User: The target is a globin from Pseudomonadota.

Target sequence: MKDIAQAIGRATVDAVVADFYTRVRAHPRLSIPFARVADWPRHEAHIAHFWWTSLGGERYLDVDYRVGPKHVEVGVTDALLDDWLALFATTLADHLPDELAAPWYERAARIGQSLLFLAAFAGHPHGGAPGGRA

Starting antibody Fv: VH: EVQLVQSGAEVKKPGESLKISCKASGYKSFILQIGWVRQMPGKGLEWMGIIAVNVSRIRYSPSFQGQVTISADKSISTAYLQWSSLKASDTAMYYCARIQPPSRALDYWGQGTLVTVSS VL: DIQMTQSPSSLSASVGDRVTITCQASQDIYNSLNWYQQKPGKAPKLLIYDASKLQTGVPSRFSGSGSGTDFTLTISSLQPEDIATYYCQQGFDPSNQTFGQGTKVEIK

Predicted complex (target, then binder):
Amino acid sequence: MKDIAQAIGRATVDAVVADFYTRVRAHPRLSIPFARVADWPRHEAHIAHFWWTSLGGERYLDVDYRVGPKHVEVGVTDALLDDWLALFATTLADHLPDELAAPWYERAARIGQSLLFLAAFAGHPHGGAPGGRA
Amino acid sequence: EVQLVQSGAEVKKPGESLKISCKASGYKSFILQIGWVRQMPGKGLEWMGIIAVNVSRIRYSPSFQGQVTISADKSISTAYLQWSSLKASDTAMYYCARIQPPSRALDYWGQGTLVTVSS
Amino acid sequence: DIQMTQSPSSLSASVGDRVTITCQASQDIYNSLNWYQQKPGKAPKLLIYDASKLQTGVPSRFSGSGSGTDFTLTISSLQPEDIATYYCQQGFDPSNQTFGQGTKVEIK
Repeated sequence: MKDIAQAIGRATVDAVVADFYTRVRAHPRLSIPFARVADWPRHEAHIAHFWWTSLGGERYLDVDYRVGPKHVEVGVTDALLDDWLALFATTLADHLPDELAAPWYERAARIGQSLLFLAAFAGHPHGGAPGGRA
Repeated sequence: EVQLVQSGAEVKKPGESLKISCKASGYKSFILQIGWVRQMPGKGLEWMGIIAVNVSRIRYSPSFQGQVTISADKSISTAYLQWSSLKASDTAMYYCARIQPPSRALDYWGQGTLVTVSS
Repeated sequence: DIQMTQSPSSLSASVGDRVTITCQASQDIYNSLNWYQQKPGKAPKLLIYDASKLQTGVPSRFSGSGSGTDFTLTISSLQPEDIATYYCQQGFDPSNQTFGQGTKVEIK
């Protein structure tokens, strides 16, 4: 059960993340918070590593602090999270069978909800990076 | 083929509680999002809110926030719409429908549940 | 809130006529506009999604066009079974997917 990362495979995690952020850049609302990303390949590599370890995989990058994803002007809103999760779900469905896509999607939804809770307590306006830790 | 089967018609009095259901079957995606739509007698369609069933993420239309409760039981692929205290103005047809991402189109609809609230 | 305004509220046309219904959004919704048909006593049925894409099983006499704020549903040759009320709906705002007020189509 906890070997979701190995069942999916690292190459597939990389492909999902790359495809997802290609879709994000083309999205009418999600693209706006990501306008400040300067190095998409590096950003995507850090996000892919995050998801790999979140799904139970062993670390393979030497990321020493929260810098890669730390463009967190935390302003995650319900509307941005809705857009993010919908786009992520369709991306997952395009790459994975349901039994692998579903647990990854559910984890993303839990993380997103936690970021909304933190944003509400911090009083941040909307407009922050969607999916939080990206 | 996706099917949404709603619970039967209800005749209630003001102040009573009510919970109606929408059971989904025949879908292939791990994503199940159910929207609720109200249609008052002789009127148009009104968006009430949405639930992503597998993760219990709920969003309400501003007009319905605090007026109803949307919930789900993912183990039986069922969404619910609930009132704690019905009003006569809640008399309407209530539809559930599946949300097709990314268009957010309502591509499959339940048959509707008529709720009549009268003294 | 994104408000959706349909025109006309109702119309009567003869079998074989070309029928056009318009829908206007209060802000740019890109192509995130869906069209539904509702016959009396029945649940609505999806006709067109993403402004112009025909849902599976819908006759080709139905078509959608437009983007931004102005959208059109066209029935190229009205049939007796097309008597219904037609609704547009924006899918752009995930928190509030508002409908237009509807257009009732009748046969004269």

Reply: All structures and binding outcomes discussed here are computed predictions, not measurements.

User: The first step is heavy-chain Ser29Tyr, numbering sequentially along each chain. For binding, is it an upgrade or a downgrade?

Reply: Neither; it is predicted to be a sideways move. In CDR-H1, serine only grazes the target's Asp98. Tyrosine instead rests against target Ala93, and neighbouring heavy-chain Phe30 picks up target Leu92. The added contact brings no clear benefit, so the starting design remains the parent.

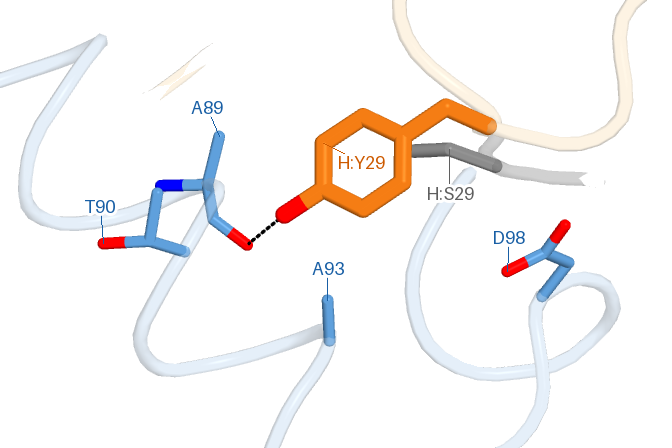
Heavy-chain Ser29Tyr near target Ala93 and Asp98, with the old side chain gray, the new one orange and target residues blue. These views use one predicted model apiece and draw its polar contacts as dashes; the text goes by what most predictions agree on, which may be fewer bonds.

User: Would a variant with heavy-chain Val55Arg and light-chain Pro94Leu be preferred over the parent?

Reply: No, the parent is predicted to bind far better. Its Val55, in CDR-H2, sits against target Tyr105, Glu106 and Ala109, while Pro94, in CDR-L3, meets target Ala79, Asp82 and Asp83. The variant cannot be placed reliably on the target, so its contacts are unknown. A long, charged arginine may fit poorly where valine sat, or losing proline may loosen CDR-L3. The two effects cannot be separated, and both mutations are dropped.

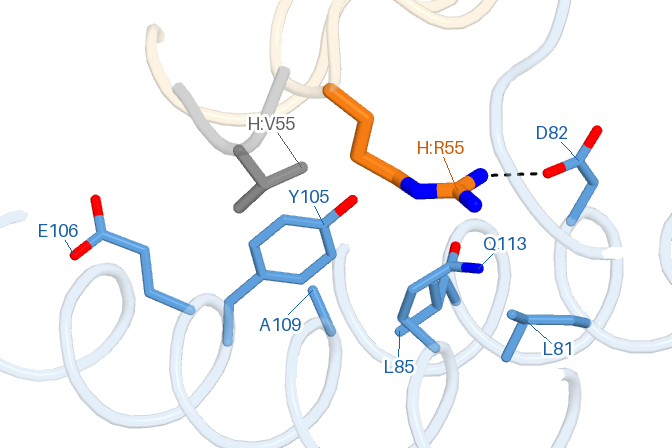
Heavy-chain Val55Arg, with target residues including Tyr105, Glu106 and Ala109.

User: Sort heavy-chain Ala52Phe into a bin: stronger binder, weaker binder or no change.

Reply: No change is predicted. This CDR-H2 alanine is only just in reach of target Tyr105, whereas phenylalanine lies against target Asp82. Heavy-chain Pro101 gains contact with target Ala86, but light-chain Phe92 loses its backbone hydrogen bond to target Arg29. These shifts may cancel out, and the parent keeps alanine.

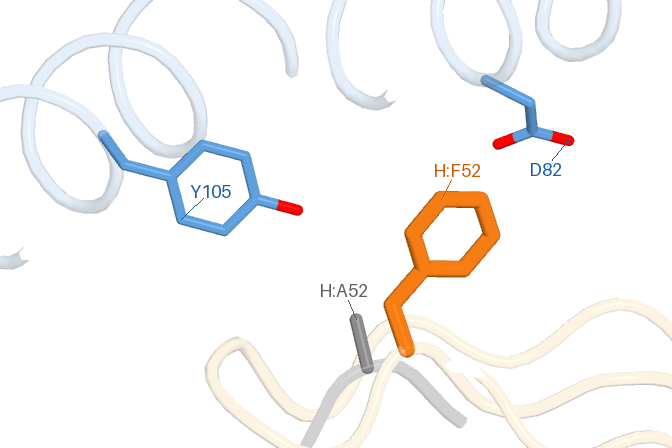
Heavy-chain Ala52Phe beside target Asp82 and Tyr105.

User: True or false: with heavy-chain Asn54Leu, the antibody no longer binds as well as the parent.

Reply: False; it is predicted to bind better. Asparagine at this CDR-H2 position hardly reaches target Glu106, but leucine settles against it. Although glutamate ends in a charge, its stem is hydrocarbon, and leucine may cover that surface better than a polar amide does. This variant becomes the parent.

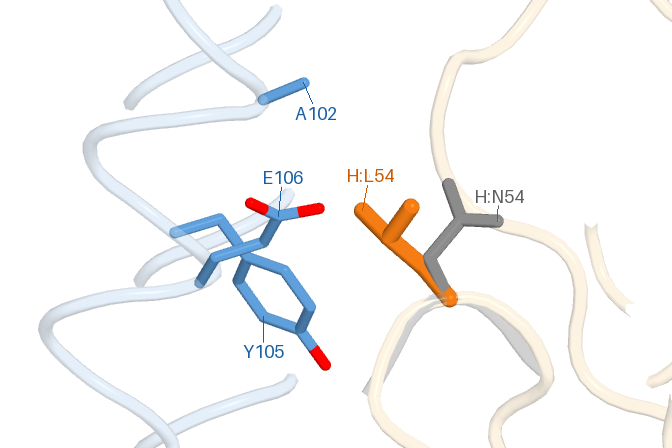
Heavy-chain Asn54Leu with target Ala102, Tyr105 and Glu106.

User: Does heavy-chain Arg104Gly favour binding or disfavour it?

Reply: Neither, it seems from the prediction. This CDR-H3 arginine forms a salt bridge with target Asp83, but also lies near the positive charge of target Arg29. Glycine makes no lasting contact. Removing an attraction and a repulsion together plausibly leaves the balance where it was. Arg104 stays.

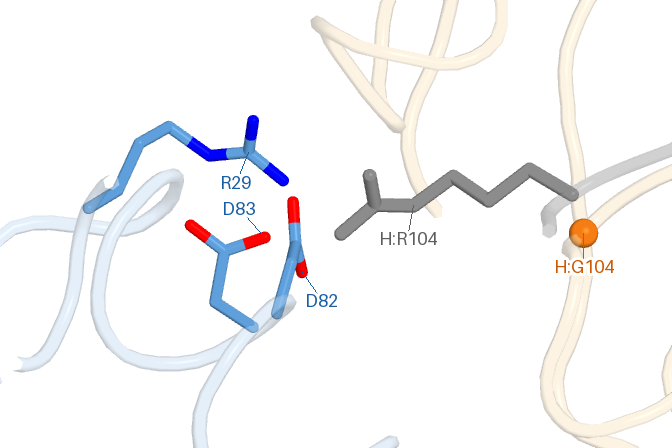
Heavy-chain Arg104Gly near target Arg29, Asp82 and Asp83.

User: Are heavy-chain Ile31Leu and Val55Ile, made together, an upgrade or a downgrade?

Reply: A predicted upgrade. In CDR-H1, Ile31 touches target Ala89, and leucine keeps that contact while also reaching target Ala93. In CDR-H2, Ile55 meets the same target residues as valine, namely Tyr105, Glu106 and Ala109, with a slightly larger side chain. Both mutations preserve hydrophobic character and may fit the helical surface more closely. Neither can be credited alone, and both pass into the new parent.

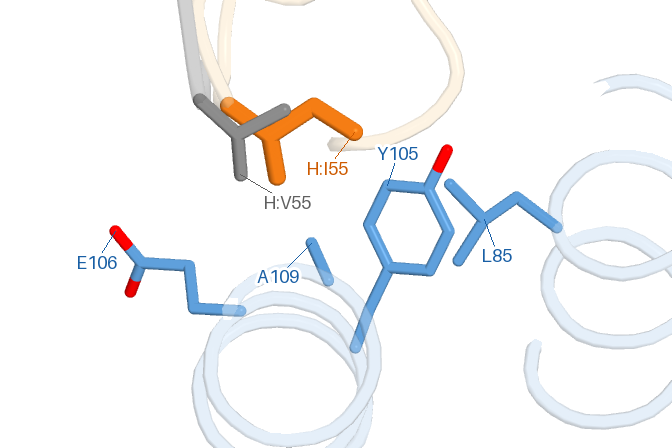
Heavy-chain Val55Ile with target Leu85, Tyr105, Glu106 and Ala109.

User: Would heavy-chain Pro102Val be preferred over that parent?

Reply: Yes, it is expected to bind better. Proline at this CDR-H3 position has no consistent contact with the target, while valine nestles against target Ala86, Leu87 and Thr90. Elsewhere, heavy-chain Leu54 gains target Tyr105, heavy-chain Pro101 gains target Ala86, and light-chain Pro94 gains target Ala79. A compact, branched side chain seems to suit this largely nonpolar patch and may help the other loops seat. Val102 is carried forward.

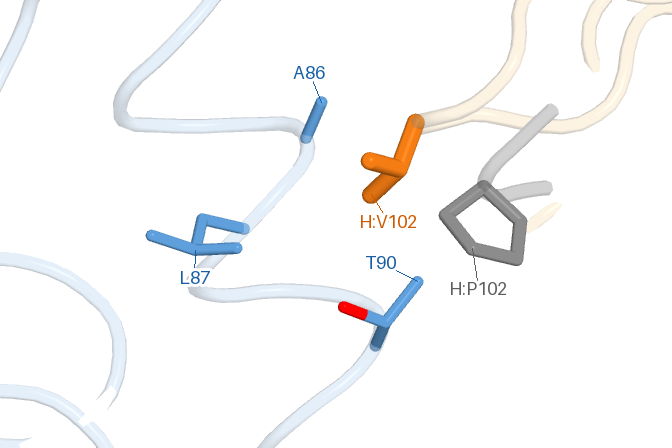
Heavy-chain Pro102Val with target Ala86, Leu87 and Thr90.

User: Where does heavy-chain Val102Tyr belong: stronger binder, weaker binder or no change?

Reply: It is predicted to be a weaker binder. Tyrosine retains target Leu87 and reaches target His27, but gives up valine's contacts with Ala86 and Thr90. Heavy-chain Leu54 also loses target Tyr105, and heavy-chain Pro101 loses target Ala86. The ring is probably too large to sit where valine does, so the parent is unchanged.

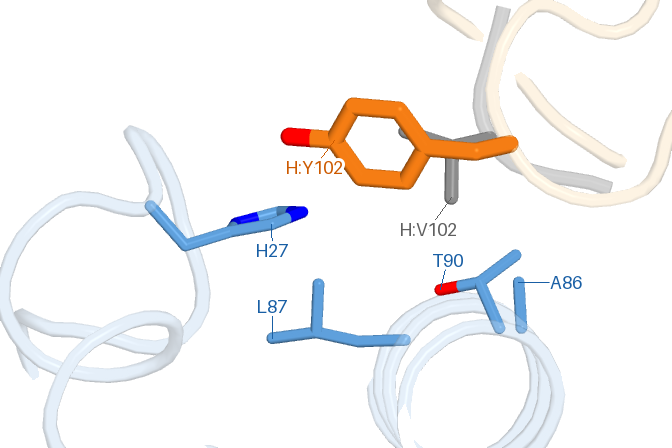
Heavy-chain Val102Tyr with target His27, Ala86, Leu87 and Thr90.

User: True or false: with heavy-chain Phe30Met, the antibody no longer binds as well as the parent.

Reply: True, it is predicted to bind less well. In CDR-H1, Phe30 lies among target Ala89, Ala93, Asp98, Ala101, Ala102 and Tyr105. Methionine keeps Ala89, Ala101 and Tyr105 and adds Leu92, but loses the rest. A broad, rigid ring probably fills this alanine-rich site better than a flexible chain.

The effects also spread across the heavy chain. Val102 trades target Ala86 and Leu87 for His27, and Arg104 loses its salt bridge to target Asp83. Arg57 gains a hydrogen bond to target Gln113 and Arg59 a salt bridge to target Asp78, but these apparently do not compensate. Phe30 is retained.

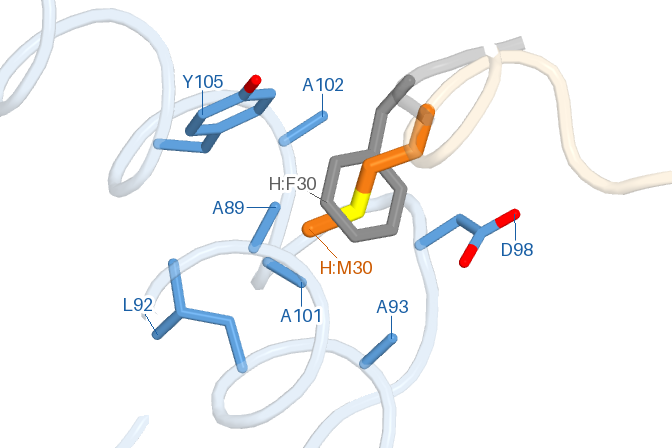
Heavy-chain Phe30Met among target Ala89, Leu92, Ala93, Asp98, Ala101, Ala102 and Tyr105.

User: Is binding favoured or disfavoured by heavy-chain Lys28Asn?

Reply: Neither, as modelled. Lysine and asparagine at this CDR-H1 position both merely brush target Asp98. The lysine forms no salt bridge there, so removing its charge probably costs little. The parent keeps Lys28.

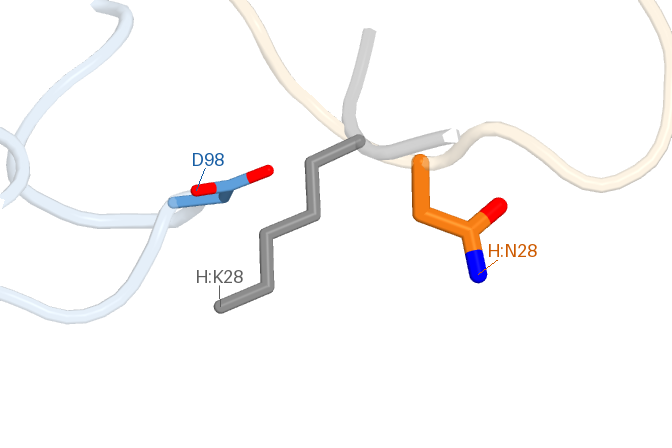
Heavy-chain Lys28Asn near target Asp98.

User: Is heavy-chain Val102Phe an upgrade or a downgrade?

Reply: A large predicted downgrade. Like tyrosine, phenylalanine touches target His27 and Leu87 and abandons Ala86 and Thr90. Heavy-chain Pro101 loses target Ala86, and light-chain Pro94 loses target Ala79. Since both rings fare badly, bulk is a likelier cause than tyrosine's hydroxyl, although the contacts do not explain why phenylalanine suffers more. Valine stays.

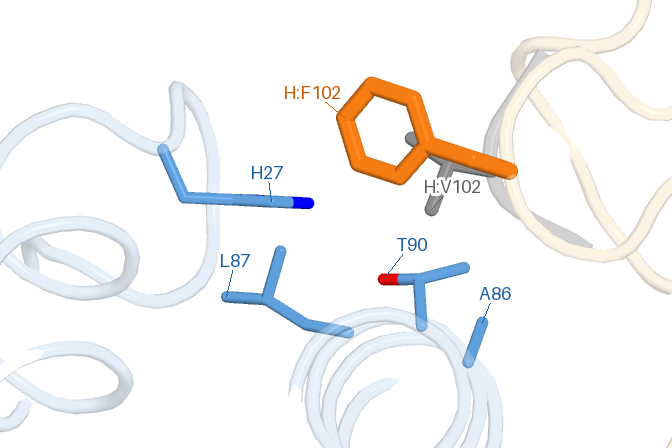
Heavy-chain Val102Phe with target His27, Ala86, Leu87 and Thr90.

User: Would heavy-chain Pro101Leu be preferred over the parent?

Reply: No, the parent is predicted to bind better. Leucine touches target Ala86 and Thr90 just as proline does, but adjacent heavy-chain Val102 loses target Ala86 and Leu87, and light-chain Pro94 loses target Ala79. Proline restricts the backbone, so it may hold CDR-H3 in a shape that presents Val102 to the target. The mutation is dropped.

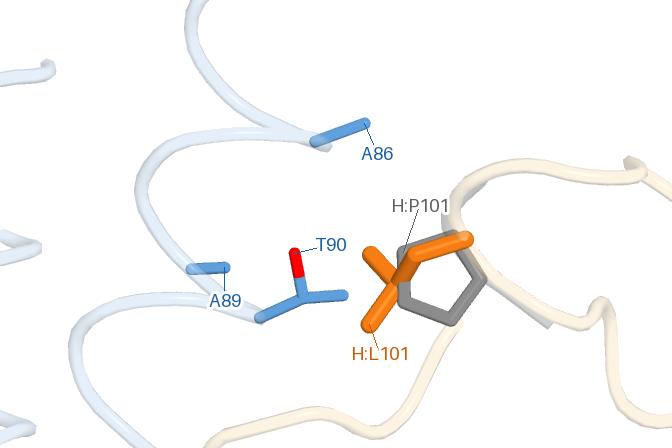
Heavy-chain Pro101Leu with target Ala86, Ala89 and Thr90.

User: Which bin suits heavy-chain Arg59Thr together with Pro101Asn: stronger, weaker or no change?

Reply: Much weaker, according to the prediction. In CDR-H2, Arg59 lies against target Asp78 and Asp82 and forms a salt bridge with the latter; threonine offers only a hydrogen bond to Asp82. Asn101 still touches target Ala86, and makes hydrogen bonds to that residue's backbone and to target Thr90.

Heavy-chain Val102 again loses target Ala86 and Leu87, gaining a backbone hydrogen bond to target Arg29. Heavy-chain Arg57 gains a hydrogen bond to target Gln113, and light-chain Tyr30 shifts from target Pro28 to Ile32. The new hydrogen bonds seem a poor exchange for the salt bridge and the nonpolar fit, though neither mutation can be blamed alone. Neither is kept.

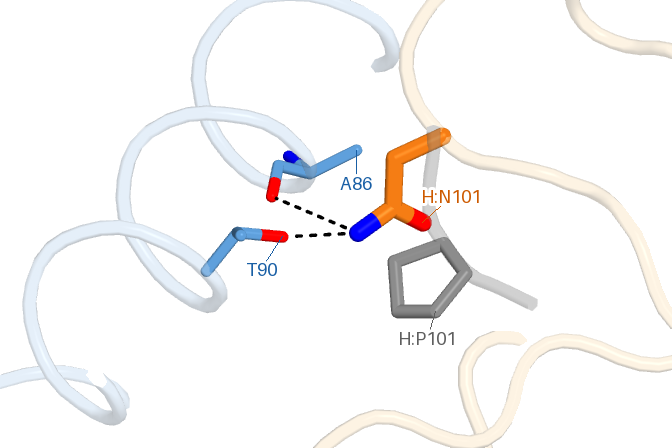
Heavy-chain Pro101Asn beside target Ala86 and Thr90.

User: True or false: with light-chain Tyr30Trp, the antibody no longer binds as well as the parent.

Reply: False; it is expected to bind about as well. Either ring at this CDR-L1 position rests on Pro28, in a target loop. Aromatic faces pair well with proline, and the larger ring finds no additional partner. The parent keeps tyrosine.

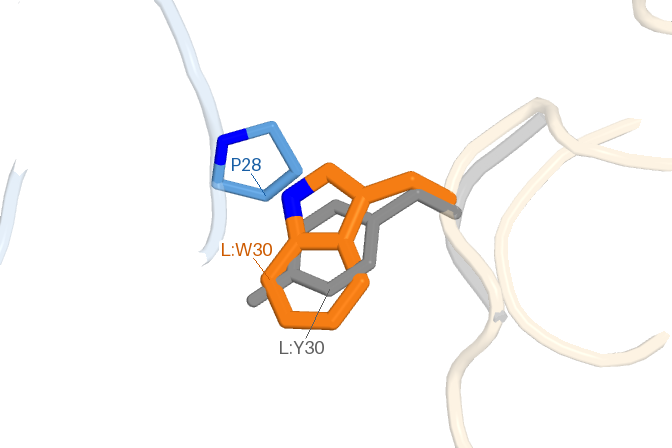
Light-chain Tyr30Trp against target Pro28.

User: Which design comes out best overall?

Reply: The one with heavy-chain Ile31Leu, Asn54Leu, Val55Ile and Pro102Val. It is predicted to bind far better than the starting design, and its interface is modelled with confidence.

Final sequence: VH: EVQLVQSGAEVKKPGESLKISCKASGYKSFLLQIGWVRQMPGKGLEWMGIIAVLISRIRYSPSFQGQVTISADKSISTAYLQWSSLKASDTAMYYCARIQPVSRALDYWGQGTLVTVSS VL: DIQMTQSPSSLSASVGDRVTITCQASQDIYNSLNWYQQKPGKAPKLLIYDASKLQTGVPSRFSGSGSGTDFTLTISSLQPEDIATYYCQQGFDPSNQTFGQGTKVEIK

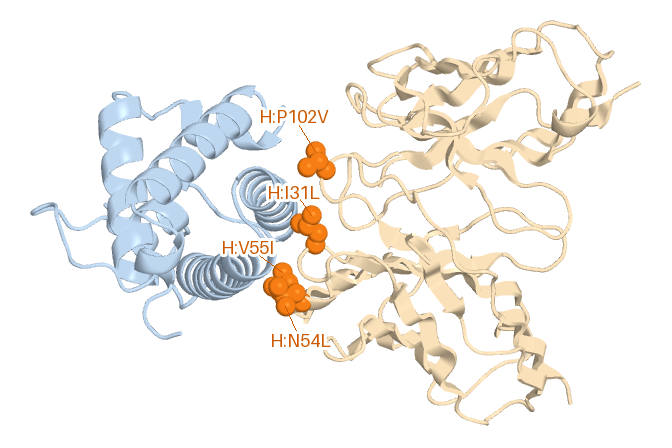
The whole final complex, with the target pale blue, the antibody pale orange and the side chains that differ from the start as orange spheres.

User: What does this target want from a binder?

Reply: The predictions favour closely fitting hydrophobic side chains on its helices. On the heavy chain, that means an aromatic Phe30 in the alanine-rich site beside target Tyr105, Leu54 against target Glu106, and a compact Val102 on target Ala86, Leu87 and Thr90, supported by Pro101. Leu31 and Ile55 are favoured as a pair.

Positive charge complements the target's acidic residues: heavy-chain Arg57 and Arg59 meet Asp78 and Asp82, and heavy-chain Lys74 meets Glu106, though none is varied alone. Light-chain Tyr30, Phe92 and Pro94 add contacts at target Pro28, Arg29 and the Ala79 to Asp82 stretch, respectively. The swaps at heavy-chain 28, 29, 52 and 104 and light-chain 30 make little predicted difference.

The predictions disfavour aromatic rings at heavy-chain 102, methionine at heavy-chain 30 and leucine at heavy-chain 101. They also argue against heavy-chain Val55Arg with light-chain Pro94Leu, and heavy-chain Arg59Thr with Pro101Asn. Above all, they favour added contact that leaves the neighbouring residues seated on the target.